# Mutating a minibinder against a Corynebacterium pentapeptide repeat protein

The target was a pentapeptide repeat-containing protein from Corynebacterium, possibly just one domain of it.

Target sequence: MYKQTPDTWFQEFAGRDISGKDFSGYDLTGINLEASICRGCSFRGAMLAWAILHNAYMKPVIASSEQLAHCEGFEADASEAVGMSL

Starting binder: MLERLKSMLLSDEFYYGQELIEYYYNNDEITTAQIFAISQDLNPENAKIFAEFIRKMVYRKRKRLAQ

Modelled complex:
């Protein structure tokens, strides 16, 4: 079961510096993170399907490679997408 | 429900399937994880169309939620 996501998040973060923000456990389906700075963010247990990651700075993040593969615009790099098991 | 919705997405009922998905989603009868699972066999053109629909669908529900 995912935490309820505030409606403002879907327009709030594109192009912004949100480094270190904890998204653990949220349903982020379709969230727009285009061109955002997400260094140090945690997506542990979050739903990221259809999230928009074009030009987002995702190094480093806490997320599985499977979660990130569900997003649009993420360019996989196995050395950077590998998280520890939760 | 999920098997029928998946079949509709892979046939000429693609757009009607989208409307039914939103109906079930608005009534909390289908989750975004389930929607993702049934959408994995879409051809690239329909996958792009579907992705845009789901983003708008999610946004519409969240805008509708009061306060």
């Amino acid at each position: 079961m995912y935490k309820q996501t505030p409606d403002t998040w879907f327009q709030e973060f594109a192009g912004r510096d949100i480094s270190g923000k904890d998204f653990s456990g949220y349903d982020l389906t379709g969230i727009n993170l285009e061109a955002s700075i997400c260094r140090g963010c945690s997506f542990r247990g979050a739903m990221l399907a259809w999230a928009i990651l074009h030009n987002a700075y995702m190094k480093p993040v806490i997320a599985s490679s499977e979660q990130l593969a569900h997003c649009e615009g993420f360019e996989a790099d196995a050395s950077e997408a590998v998280g520890m098991s939760l | 429900m999920l098997e029928r919705l998946k079949s509709m997405l892979l046939s000429d009922e693609f757009y009607y399937g989208q409307e039914l998905i939103e109906y079930y989603y608005n009534n909390d009868e289908i989750t975004t994880a389930q929607i993702f699972a049934i959408s994995q066999d879409l051809n690239p053109e329909n996958a792009k169309i579907f992705a845009e629909f789901i983003r708008k669908m999610v946004y519409r529900k969240r805008k509708r939620l009061a306060q």

Every structure and outcome here came from computational prediction, not from an experiment.

## Phe36Leu + Ile54Trp + Val58Thr

In the starting binder, Phe36 lay against the target's Met47, Ala49, Trp50 and His70, while Ile54 touched target Trp50 and Val58 met target Phe10. The thing to know about these replacements is that they greatly weakened the predicted interaction. No reliable pose emerged and no single replacement could be blamed, so the starting design remained the current lead.

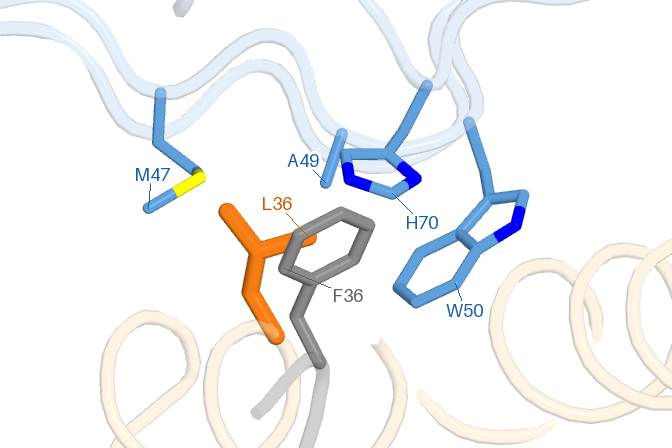
Phe36Leu, with the old side chain in gray, the new one in orange, and target Met47, Ala49, Trp50 and His70 in blue. Dashes in these pictures mark polar contacts in a single prediction; a bond that most other predictions lack is treated as absent in the text.

## Tyr59Glu

Tyr59, on the binder's fourth helix, rested against target Gln11. Relative to the current lead, Tyr59Glu did not appreciably alter the predicted association and was not kept. The glutamate found no steady partner and binder Val58 left target Phe10, but binder Arg62 gained a salt bridge to target Asp7, perhaps compensating.

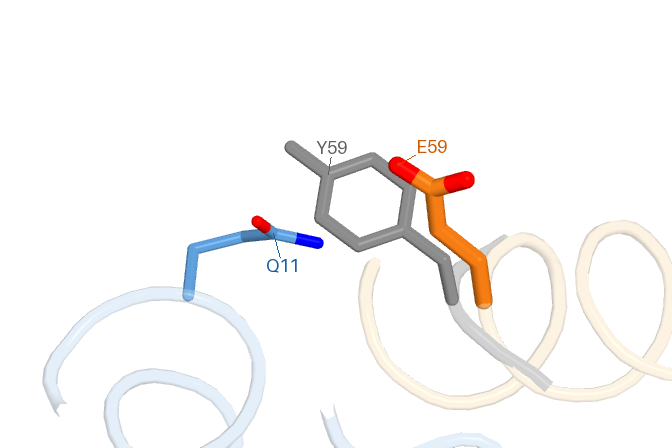
Tyr59Glu beside target Gln11.

## Phe50Tyr + Val58Leu

On the same helix, binder Phe50 touched target Trp50, and Val58 touched target Phe10. With both replaced, the binder was predicted to grip about the same, so the current lead stood. The tyrosine preserved the aromatic contact, while the leucine met target Thr29, which lost its hydrogen bond to binder Thr32.

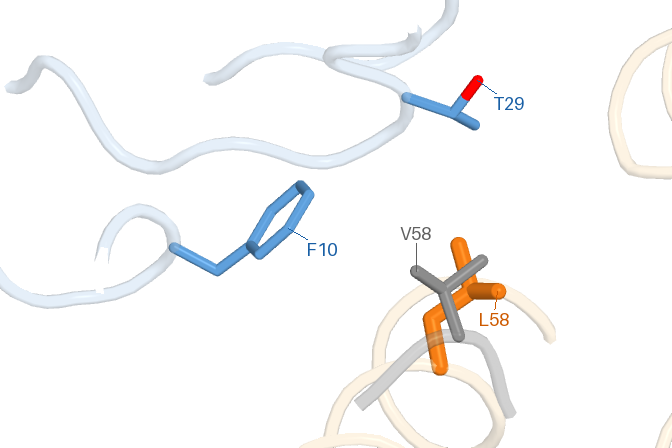
Val58Leu with target Phe10 and Thr29.

## Ala33Lys + Arg62Pro

Binder Ala33, on the third helix, grazed target Met47. Binder Arg62 lay against the target's Asp7 and Phe10 and hydrogen-bonded to its Asp27 backbone. These replacements left the predicted interaction essentially alone and were dropped.

The lysine still only grazed its neighbor, and the proline made no steady contact. The pose shifted, however, bringing binder Tyr59 onto target Asp7 and Phe10, where it may have covered for the arginine.

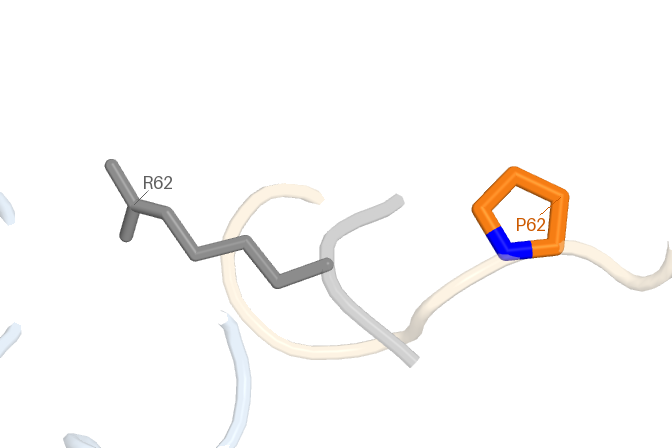
Arg62Pro, with the old binder laid onto the new pose and no target residue close enough to draw.

## Ala33Pro + Arg62Met

This mutant changed the same binder residues, the alanine near target Met47 and the arginine on target Asp7, Phe10 and Asp27. Relative to the current lead, it strengthened the predicted association, and both replacements were carried forward.

Pro33 settled against target Tyr2 and Met47, and Met62 held target Asp7 and Phe10 without the hydrogen bond. Binder Thr32 and Ser39 also gained packing with target Asp27 and Trp50, respectively. Closer nonpolar contact plausibly helped, though neither replacement was tested alone.

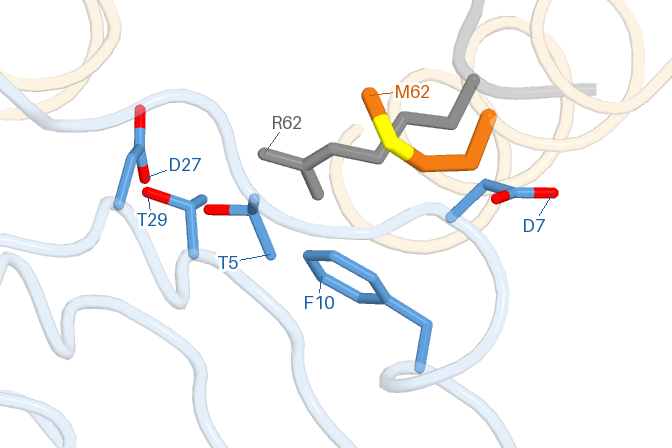
Arg62Met among target Thr5, Asp7, Phe10, Asp27 and Thr29.

## Phe36Trp

Binder Phe36 faced the patch formed by target Met47, Ala49, Trp50 and His70. With Phe36Trp, the binder was predicted to grip better, and it became the current lead.

The tryptophan touched target Ala49, Trp50 and His70 but not Met47, and the binder's Ser39 and Tyr59 lost contact with target Trp50 and Gln11, respectively. Those changes alone did not explain the gain. The broader ring may simply have covered the target's two aromatic side chains better.

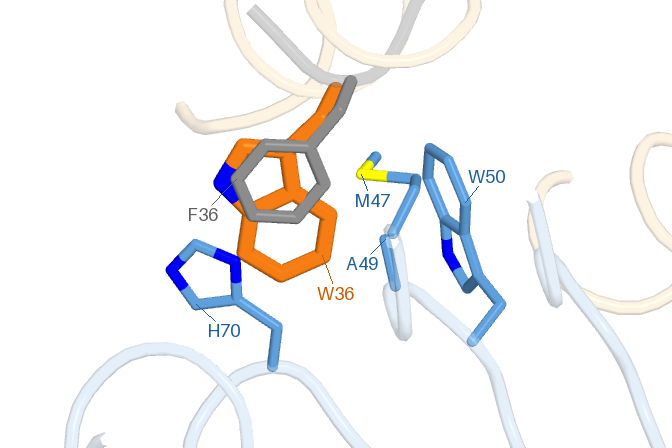
Phe36Trp against target Met47, Ala49, Trp50 and His70.

## Thr32Val + Ile35Leu + Lys63Tyr

Binder Thr32 hydrogen-bonded to the target's Asp27 and also touched its Thr29 and Met47. Binder Ile35 met target Trp50, and Lys63 brushed target Asp7. The thing to know about this trio is that it strengthened the predicted interaction, so all three joined the current lead.

Val32 kept target Thr29 and Met47, Leu35 stayed on target Trp50, and Tyr63 remained peripheral. A few contacts elsewhere disappeared, including binder Pro33 with target Tyr2. Swapping threonine's hydroxyl for a methyl may have made that position easier to bury, but the credit could not be assigned.

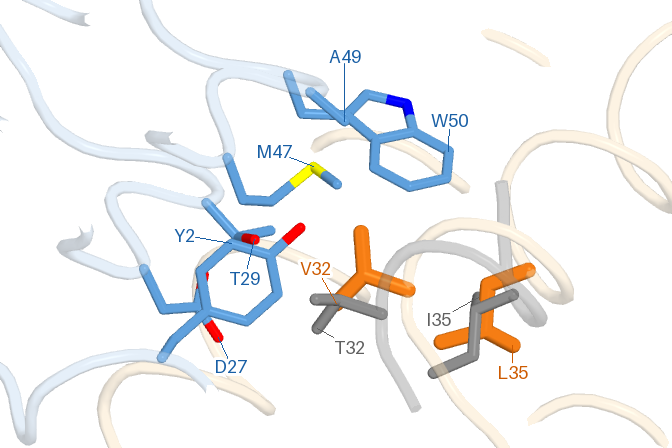
Thr32Val and Ile35Leu with target Tyr2, Asp27, Thr29, Met47, Ala49 and Trp50.

## Val32Met + Trp36Leu + Arg55Met

Binder Val32 touched target Thr29 and Met47, and Trp36 lay on target Trp50 and His70, now hydrogen-bonding to the histidine. Binder Arg55 touched the target's Gly30 and Ile52, hydrogen-bonded to its Trp50 backbone and formed a salt bridge with its Glu72.

Relative to the current lead, this mutant sharply weakened the predicted association and was discarded. It had no dependable pose. Losing the polar bonds of both tryptophan and arginine was one plausible cause.

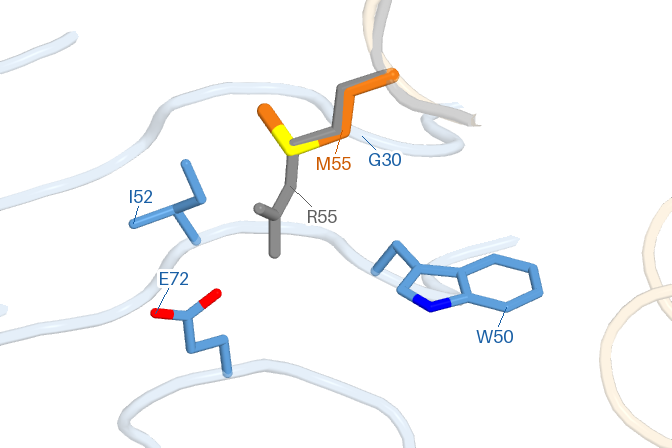
Arg55Met overlaid on the earlier pose, with target Gly30, Trp50, Ile52 and Glu72.

## Tyr59Phe

In the current lead, binder Tyr59 sat against target Asp7 and Phe10. With Tyr59Phe, the modelled grip was about the same, and tyrosine was retained. Phenylalanine made the same contacts, suggesting that the hydroxyl added little.

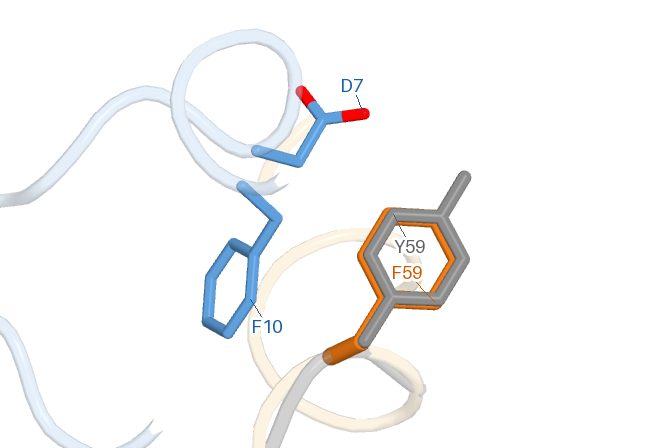
Tyr59Phe beside target Asp7 and Phe10.

## Arg55Lys

This replacement kept the positive charge of binder Arg55, which engaged target Gly30, Trp50, Ile52 and Glu72. It greatly weakened the predicted interaction and was dropped. With no trustworthy pose for lysine, charge alone appeared insufficient. Arginine's longer reach and flat, branched tip probably let it bond to the target's backbone and glutamate at once.

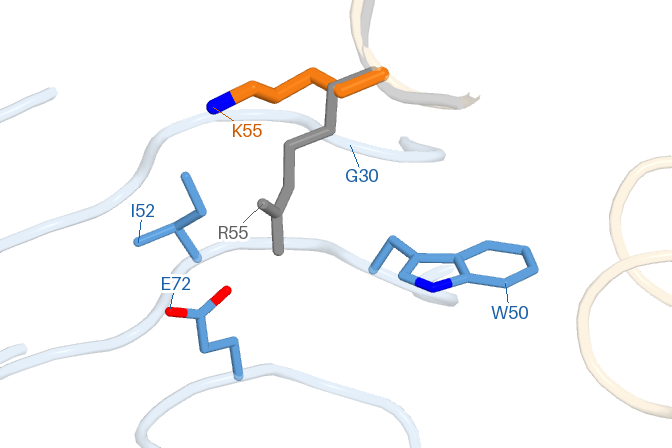
Arg55Lys overlaid on the earlier pose, with target Gly30, Trp50, Ile52 and Glu72.

## Ile54Tyr

Binder Ile54 was one of several nonpolar residues surrounding target Trp50. Relative to the current lead, Ile54Tyr severely weakened the computed association, so isoleucine stayed. The mutant could not be placed with confidence. A bulky ring likely crowded the space that the target's tryptophan needed.

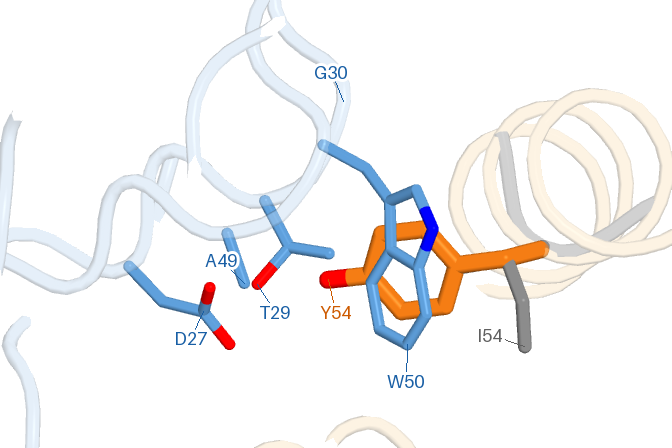
Ile54Tyr overlaid on the earlier pose, with target Asp27, Thr29, Gly30, Ala49 and Trp50.

## Trp36Phe + Ala51Leu + Arg55Asn

Binder Trp36 engaged target Trp50 and His70, Ala51 only skimmed that tryptophan, and Arg55 linked its backbone to target Glu72. With these replacements, the binder was predicted to grip far worse, and none was kept. No convincing pose formed. Given the lysine result, losing the arginine may have been enough.

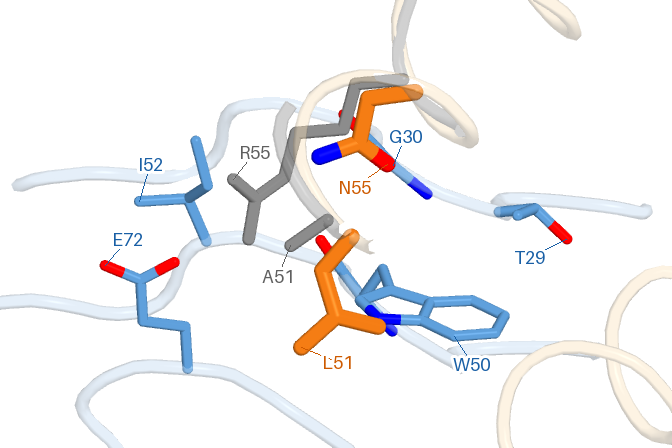
Arg55Asn and Ala51Leu overlaid on the earlier pose, with target Thr29, Gly30, Trp50, Ile52 and Glu72.

## Trp36Leu

Here only binder Trp36 changed, the residue that leaned on target Trp50 and hydrogen-bonded to target His70. The thing to know about Trp36Leu is that it weakened the predicted interaction, leaving the current lead in place.

Leucine still reached target Ala49, Trp50 and His70, and binder Ala66 picked up target Asp7, but the hydrogen bond was gone. Tryptophan's advantage over both leucine and phenylalanine likely reflected its larger surface and its ring NH.

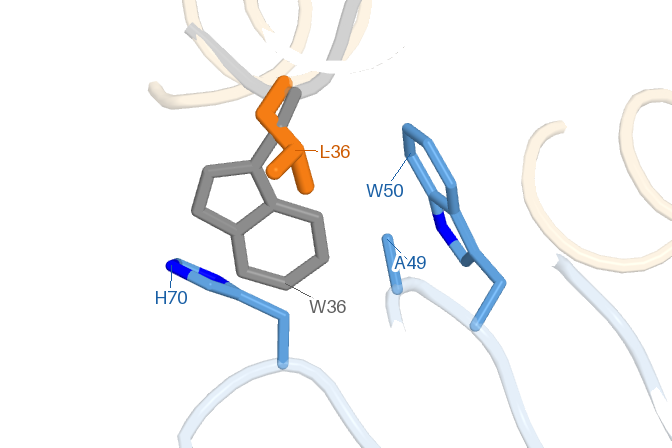
Trp36Leu against target Ala49, Trp50 and His70.

## Leu35Phe

Binder Leu35 touched target Trp50 from the third helix. Relative to the current lead, Leu35Phe drastically weakened the modelled association and was set aside. There was no reliable pose to inspect, but isoleucine and leucine had both fitted here, so the rigid ring was probably too large.

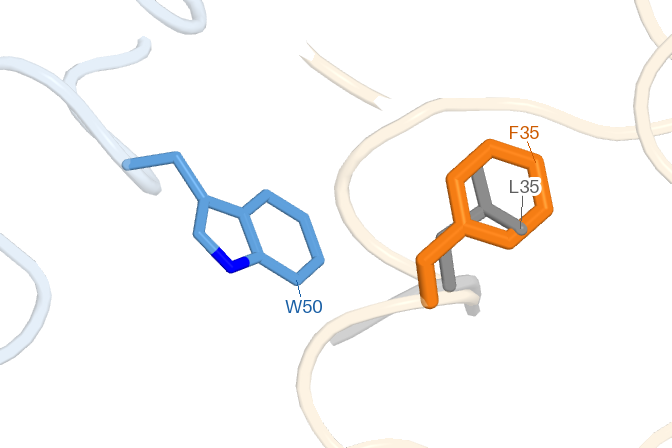
Leu35Phe overlaid on the earlier pose, beside target Trp50.

## Trp36Leu + Met62Arg

Binder Trp36 contacted target Trp50 and His70, while Met62 covered target Asp7 and Phe10. With this pair, the binder was predicted to grip worse, and the current lead held.

Leu36 again lacked the hydrogen bond to target His70. The restored Arg62 touched the target's Thr5, Asp7 and Phe10 and made both a backbone hydrogen bond and a salt bridge with its Asp27. Those additions apparently did not make up for the tryptophan.

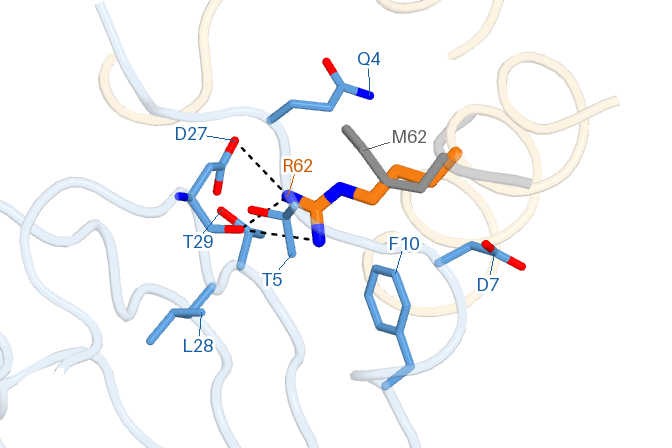
Met62Arg among target residues including Thr5, Asp7, Phe10 and Asp27.

## Trp36His + Ile54Phe + Met62His

Binder Trp36 and Ile54 both bordered target Trp50, and Met62 rested on target Asp7 and Phe10. Together, the replacements greatly weakened the predicted interaction and were dropped. The binder had no clear placement. A ring at binder position 54 was a reasonable suspect after Ile54Tyr, although the histidines could also have contributed.

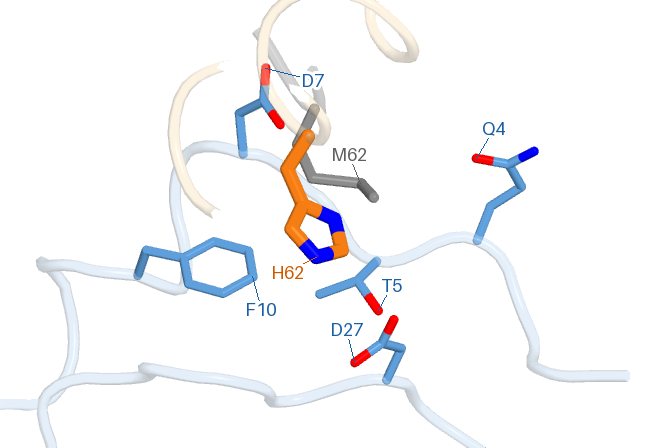
Met62His with target Gln4, Thr5, Asp7, Phe10 and Asp27.

## Tyr25Gln + Leu35Phe + Phe50Tyr

Tyr25, on the binder's second helix, made glancing contact with target Asp27, while binder Leu35 and Phe50 flanked target Trp50. Relative to the current lead, this mutant had a far weaker predicted association and was not kept. Its pose was uncertain. Leu35Phe was the likeliest cause, since it had done similar damage alone and Phe50Tyr had been tolerated earlier.

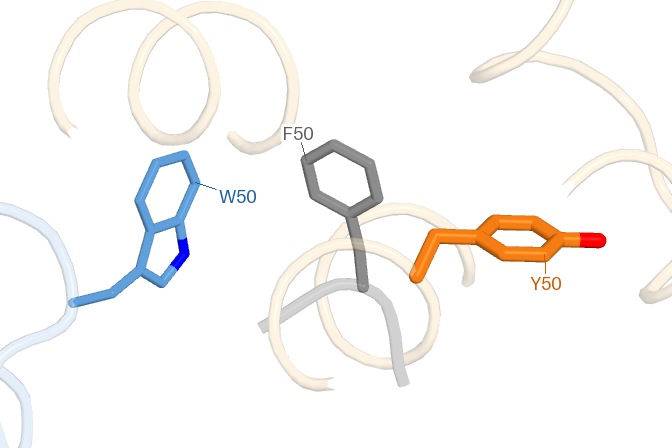
Binder Phe50Tyr overlaid on the earlier pose, beside target Trp50.

## Arg55Thr + Val58Leu + Met62Asn

Binder Arg55 bridged the target's Trp50 backbone and Glu72, Val58 touched target Phe10 and Thr29, and Met62 met target Asp7 and Phe10. With these replacements, the binder was predicted to grip far worse, and they were discarded. No credible pose remained. Threonine, short and uncharged, presumably could not stand in for arginine, though its effect was not isolated.

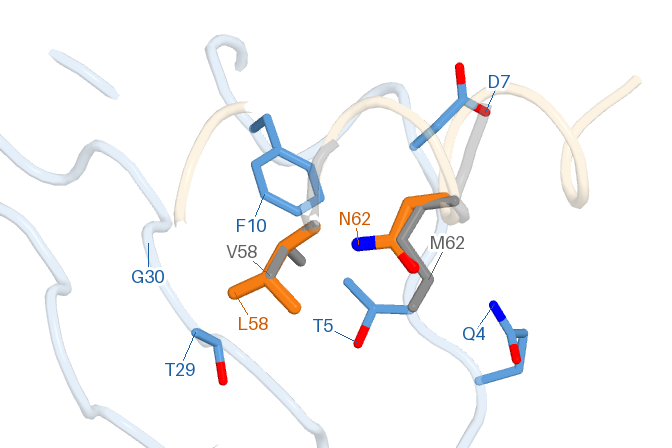
Met62Asn and Val58Leu overlaid on the earlier pose, with target residues including Asp7, Phe10 and Thr29.

## What this target wants from a binder

The best design carried Thr32Val + Ala33Pro + Ile35Leu + Phe36Trp + Arg62Met + Lys63Tyr. Its interface was confidently modelled, and its predicted interaction was far better than the starting binder's.

Final binder: MLERLKSMLLSDEFYYGQELIEYYYNNDEITVPQLWAISQDLNPENAKIFAEFIRKMVYRKMYRLAQ

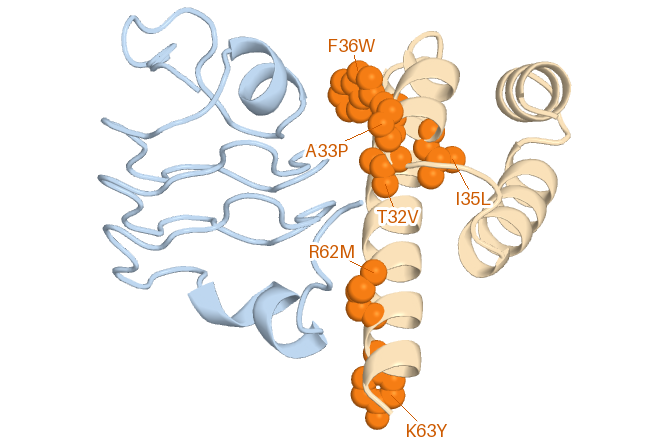
The final complex, with the target in pale blue, the binder in pale orange, and side chains that differ from the start as orange spheres.

The predictions favored a binder built around target Trp50, enclosed by the binder's Leu35, Trp36, Phe50 and Ile54. Binder position 36 did best with tryptophan, which also hydrogen-bonded to target His70. Positions 35 and 54 favored branched aliphatic side chains, and every mutant with a ring at either fared far worse. Position 55 called for arginine, tying the target's Trp50 backbone to its Glu72.

Around that core, the predictions favored compact nonpolar binder residues, Val32 and Pro33, near target Met47, and the binder's Val58, Tyr59 and Met62 over target Phe10. That second patch looked more forgiving, although most replacements in both areas were tested only in combination.

What the predictions argued against was adding aromatic bulk at binder positions 35 or 54, shrinking Trp36, and replacing Arg55, even with lysine.